Scientist: The target is an exonuclease from Hydrogenovibrio: MIQAMIDLETLGLKQNSVIASIGIVIFDAKTIHGLFHIRLDVAASSKLGFYICDDTVAWWSNQSDEARTELNGTTAPLVAVKEAFDFIEHYKPERVYAKSPSFDLEKLKYHADVLGLDVPWHFRQEMDHRTYLKAYEETLQLMPHKADEKKLVKHNAVDDALIQAYEIMSVQSQAADVQKVHSSFFSS

The starting binder is: RKRRRVTIILDDETFEFEIDIDDDDDDEVVIVVEDDDGDEAVFIFDPNGGIHFDRRYERTIIKIED

Every structure and binding effect here is predicted, not measured.

If the binder acquires R59H, I64Y and E65R, which way would predicted binding move?

Colleague: Downward, most likely. All three sit on the binder's last strand. H59 gives up arginine's salt bridge to target E83, and R65 loses the hydrogen bond to target H90. Y64 adds contact with target I32 and H33, but apparently the gains don't cover the losses. We keep the starting design as the parent.

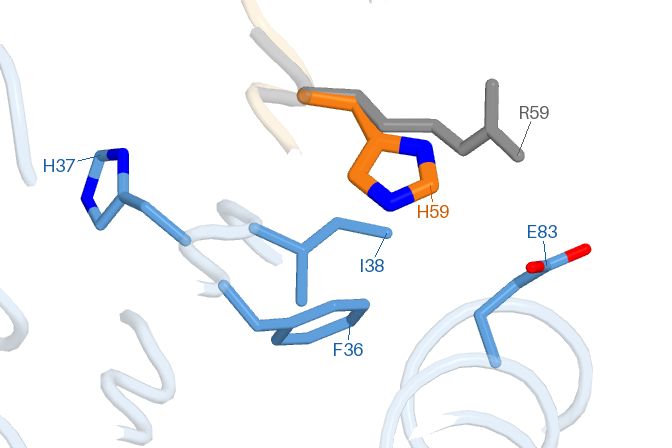
R59H near target F36, I38 and E83, with the old side chain gray, the new one orange and target residues blue. Only one of the repeated predictions is pictured each time, with dashes for its possible hydrogen bonds; only those that persist from model to model count as bonds in the text.

Scientist: Do E58D, I62V and K63Y improve predicted binding?

Colleague: Yes, so this candidate becomes the parent. On the last strand, Y63 reaches target Y91 as well as F87 and H90, and a ring plausibly suits that aromatic patch. V62 keeps its backbone pairing with target L35. In the preceding loop, the shorter D58 holds target R39 and T74 but releases G73 and T75. No single mutation can be credited.

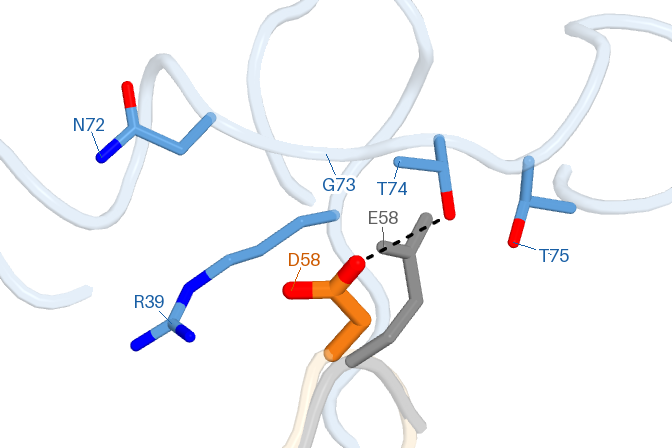
E58D beside target R39 and N72 through T75.

Scientist: Would the binder be expected to bind better or worse after I51V?

Colleague: Neither, it should be similar, and the parent stays. On the penultimate strand, valine still rests against target I32 and L35 and also meets L162. This hydrophobic patch seems to accept a slightly smaller branched side chain.

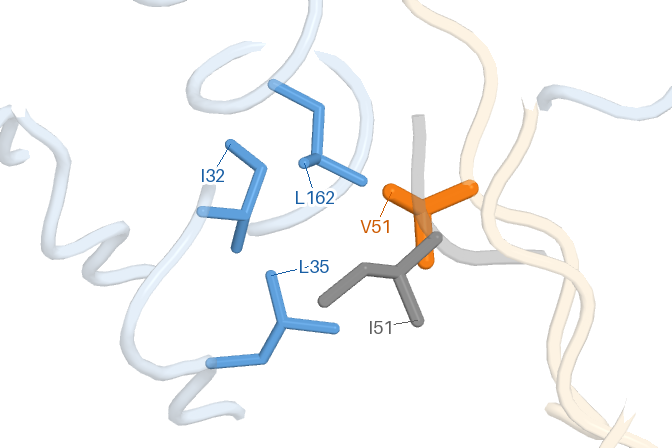
I51V among target I32, L35 and L162.

Scientist: If we make I64A, do we lose predicted affinity?

Colleague: Yes, it falls, so we keep isoleucine. I64 lies against target H33 and pairs with its backbone. Alanine does neither, leaving a backbone hydrogen bond to target Y91. The larger side chain may help hold this end of the strand in place.

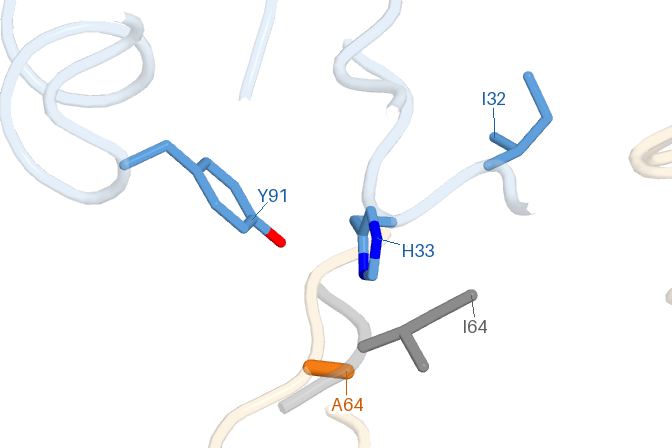
I64A near target I32, H33 and Y91.

Scientist: Suppose the parent acquires H52E. Where does modelled binding go?

Colleague: Upward, most likely, and we carry it forward. Histidine, on the penultimate strand, simply leans on target K151. Glutamate keeps that contact and adds a salt bridge, while the backbone of binder I51 gains a hydrogen bond to target Y166. Complementing the lysine may contribute, as may better seating of the strand.

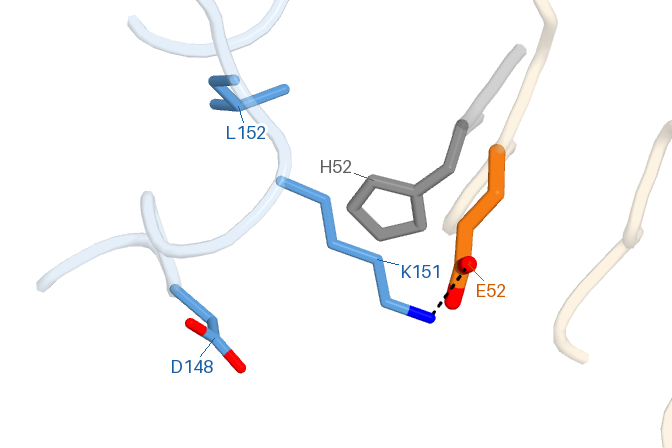
H52E beside target D148, K151 and L152.

Scientist: Does I51V improve predicted binding on this parent?

Colleague: No, it's roughly neutral, and I51 stays. Valine keeps target I32 and trades L35 for L162. The hydrogen bond to target Y166 disappears, as does binder D58's bond to the target T74 backbone, so neither looks essential.

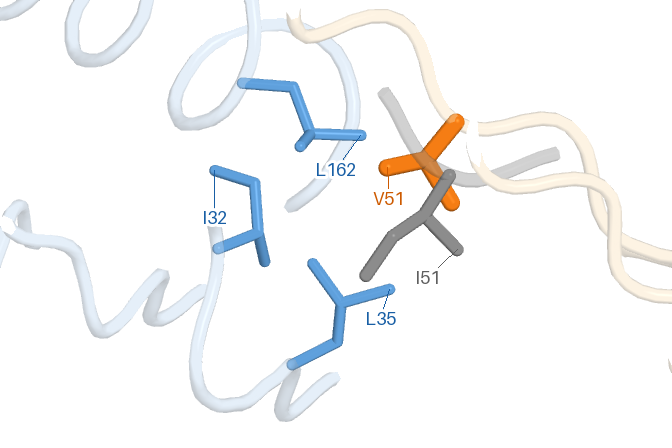
I51V with target I32, L35 and L162.

Scientist: Is predicted binding better or worse after E52P?

Colleague: Worse, apparently, so E52 remains. Proline loses all steady contact with target K151, and binder I51 loses its bond to target Y166. Proline also lacks a backbone NH and fits strands poorly, so the cost may go beyond charge.

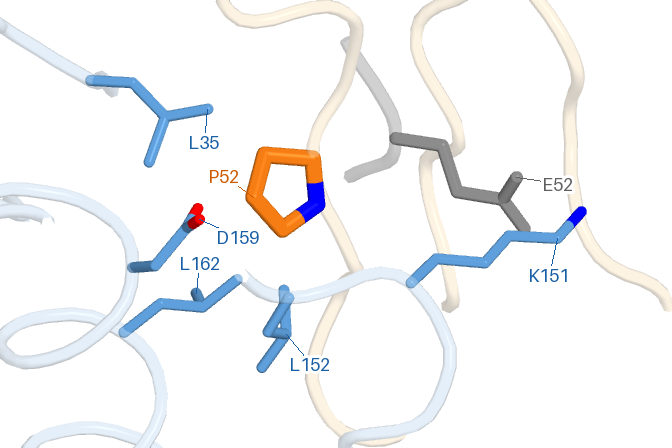
E52P near target K151, L152 and D159.

Scientist: If we make E52Q, F53Y and D58N, do we lose predicted affinity?

Colleague: No, it's kept, though the parent doesn't change. The amides give up salt bridges, at 52 to target K151 and at 58 to target R39, while still touching those residues. N58 adds a hydrogen bond to target T75, and Y53 bonds to target N156 and D159. Either the gains offset the losses, or those bridges matter little.

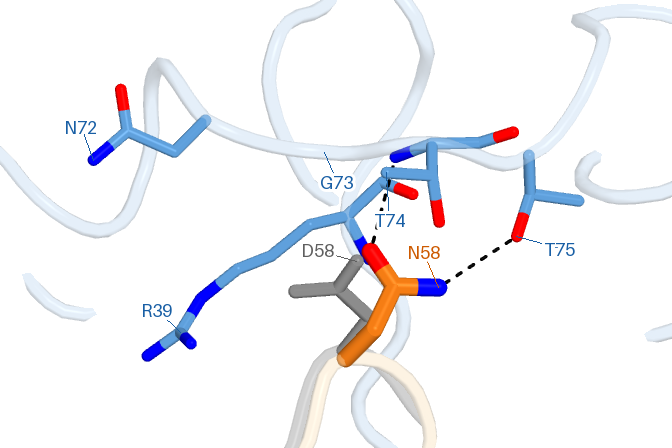
D58N beside target R39 and N72 through T75.

Scientist: Which way would R55Y, Y57F and E65K move computed binding?

Colleague: Sharply downward, so we drop them. In the loop between the two strands, Y55 replaces arginine's salt bridge to target D159 with a hydrogen bond and loses the bond to the target K151 backbone. F57 keeps its backbone bond to target R39, while K65 lets go of target H90. The losses at 55 and 65 are both suspects.

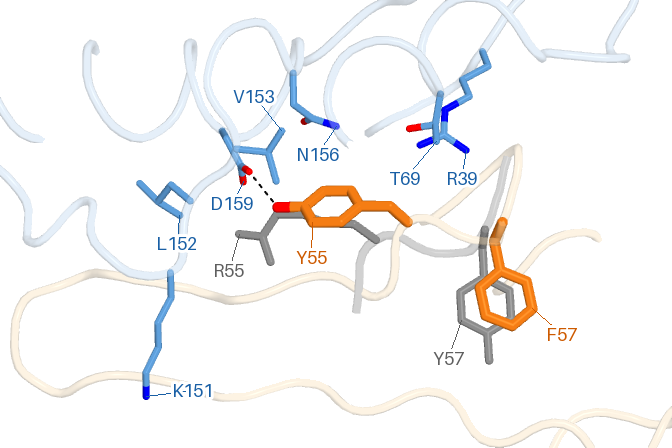
R55Y and Y57F near target R39, K151, V153, N156 and D159.

Scientist: Does R55W improve predicted binding?

Colleague: No, it makes it worse, and R55 stays. Tryptophan spreads over target L35, H37, N156 and V158 and hydrogen-bonds to D159, but the salt bridge is gone. Binder F53 also loses target V158. I infer that positive charge serves better near D159 than a bulky ring.

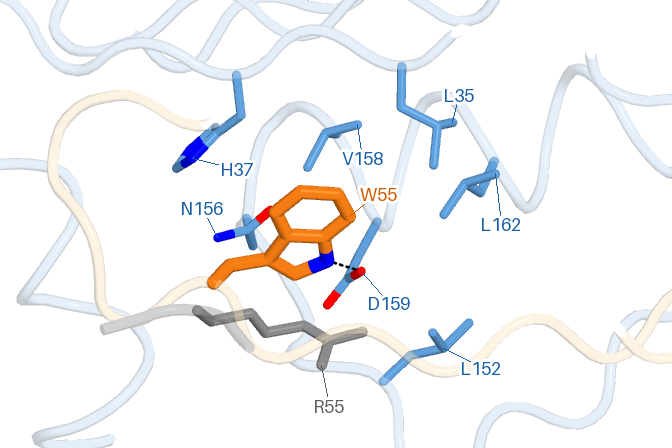
R55W among target L35, H37, N156, V158 and D159.

Scientist: Should we expect better or worse binding after R59H, Y63F and E65N?

Colleague: Much worse in the prediction, so the parent stands. H59 offers target E83 a hydrogen bond in place of a salt bridge, and N65 only grazes target H90. F63 keeps the same aromatic neighbors as tyrosine. That points toward 59 and 65, as in the first candidate, without separating them.

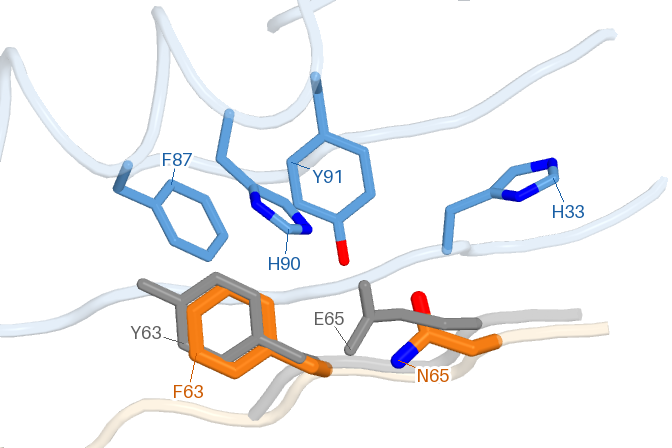
Y63F and E65N near target H33, F87, H90 and Y91.

Scientist: If we make N48E, F53R and R56D, do we lose predicted affinity?

Colleague: No, we gain it, and this becomes the parent. R53 exchanges hydrophobic contact with target L35 and V158 for a salt bridge to D159 and a hydrogen bond to N156. In the loop, D56 also bonds to target N156, despite sitting near the target's like-charged E66 and D159. E48, like asparagine, only brushes target K30. Binder G49 now pairs with the target I32 backbone, while binder R55 loses its bonds to target R39 and K151. The new bridge may help, but it isn't isolated.

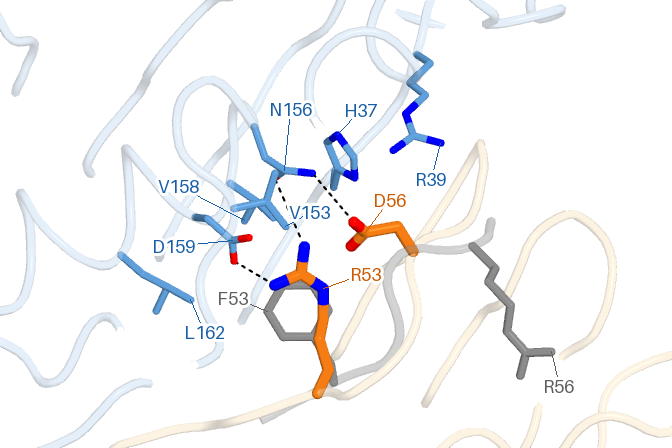
F53R and R56D near target R39, N156, V158 and D159.

Scientist: Suppose the parent acquires D37N. Which way does predicted binding move?

Colleague: Probably nowhere; it stays flat, and we keep D37. This binder loop position has no lasting contact with the target as either residue.

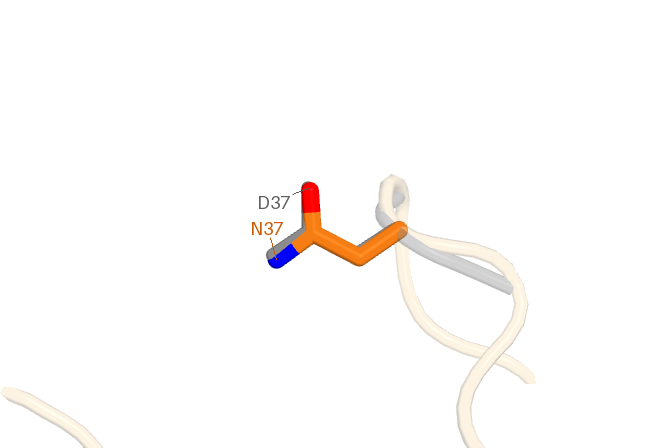
D37N, with no target residue close enough to draw.

Scientist: Does I51N improve modelled binding?

Colleague: No, it makes it far worse, so isoleucine stays. Asparagine loses target I32, L35 and Y166, touching L162 instead. Binder G49's backbone pairing and binder D56's bond to target N156 also go, although binder R55 recovers its earlier bonds. A polar amide probably suits this greasy patch poorly.

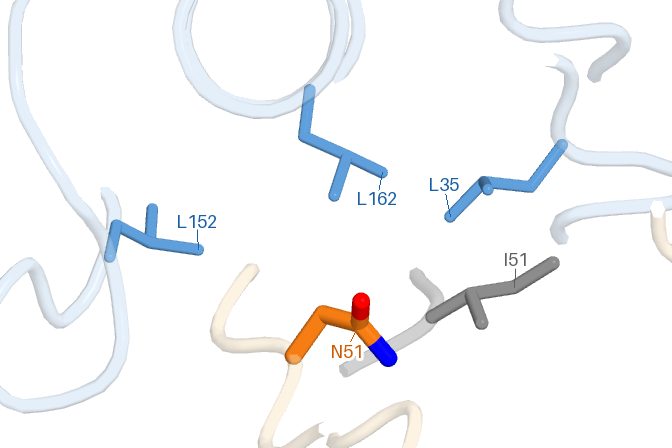
I51N near target L35, L152 and L162, with the old binder laid onto the new pose.

Scientist: Would predicted binding be better or worse after I51L, V62T and E65P?

Colleague: Far worse, apparently, and none is kept. L51 retains target L35 but loses I32 and Y166. The more polar T62 keeps its backbone pairing with target L35 without the side-chain contact, and P65 loses target H90. Binder G49 comes unpaired again. Any of the three could contribute.

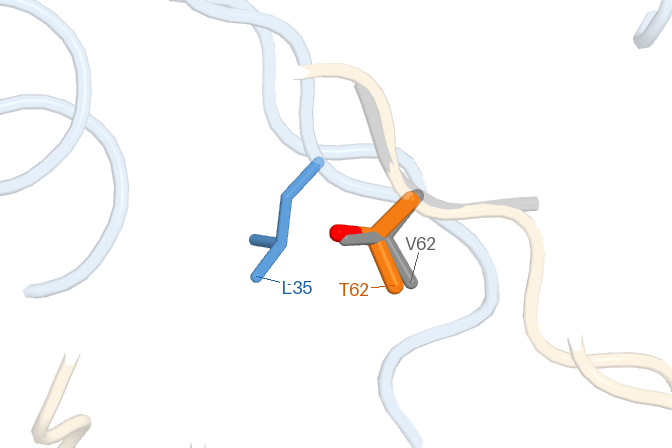
V62T beside target L35.

Scientist: Which design comes out best overall?

Colleague: The one carrying N48E, H52E, F53R, R56D, E58D, I62V and K63Y. It has a confidently modelled interface and is predicted to bind far better than the start.

Its sequence is: RKRRRVTIILDDETFEFEIDIDDDDDDEVVIVVEDDDGDEAVFIFDPEGGIERDRDYDRTIVYIED

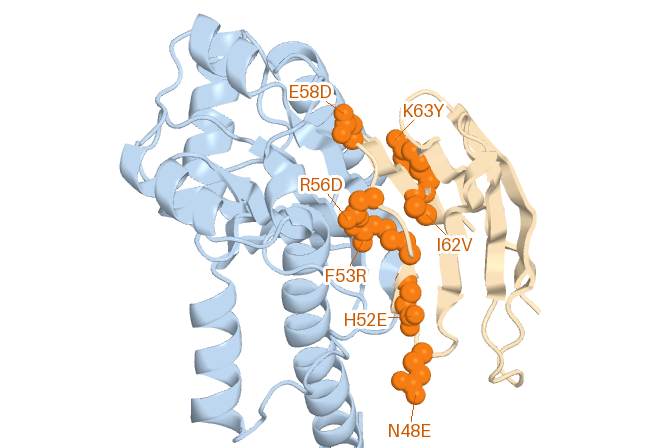
The final complex, with the target pale blue, the binder pale orange and side chains that differ from the start as orange spheres.

Scientist: What does this target want from a binder?

Colleague: The predictions favor backbone pairing along the target strand from I32 to R39, through binder positions 49, 58, 60, 62 and 64. Binder 51 suits isoleucine or valine against target I32 and L35. Hydrophobic side chains at 61, 62 and 64 cover target F36, L35 and H33, and the best design sets tyrosine at 63 against target F87, H90 and Y91.

Around that core, they favor glutamate at 52 facing target K151, arginine near target D159, which binder 53 supplies in the final model, and binder R59 and E65 facing target E83 and H90. The evidence for 53, 59, 63 and 65 comes only from combined mutations.

They argue against a polar residue at 51, proline at 52, bulky aromatics at 55 and trimming 64 to alanine. More contact alone doesn't assure better predicted binding; the chemistry has to match.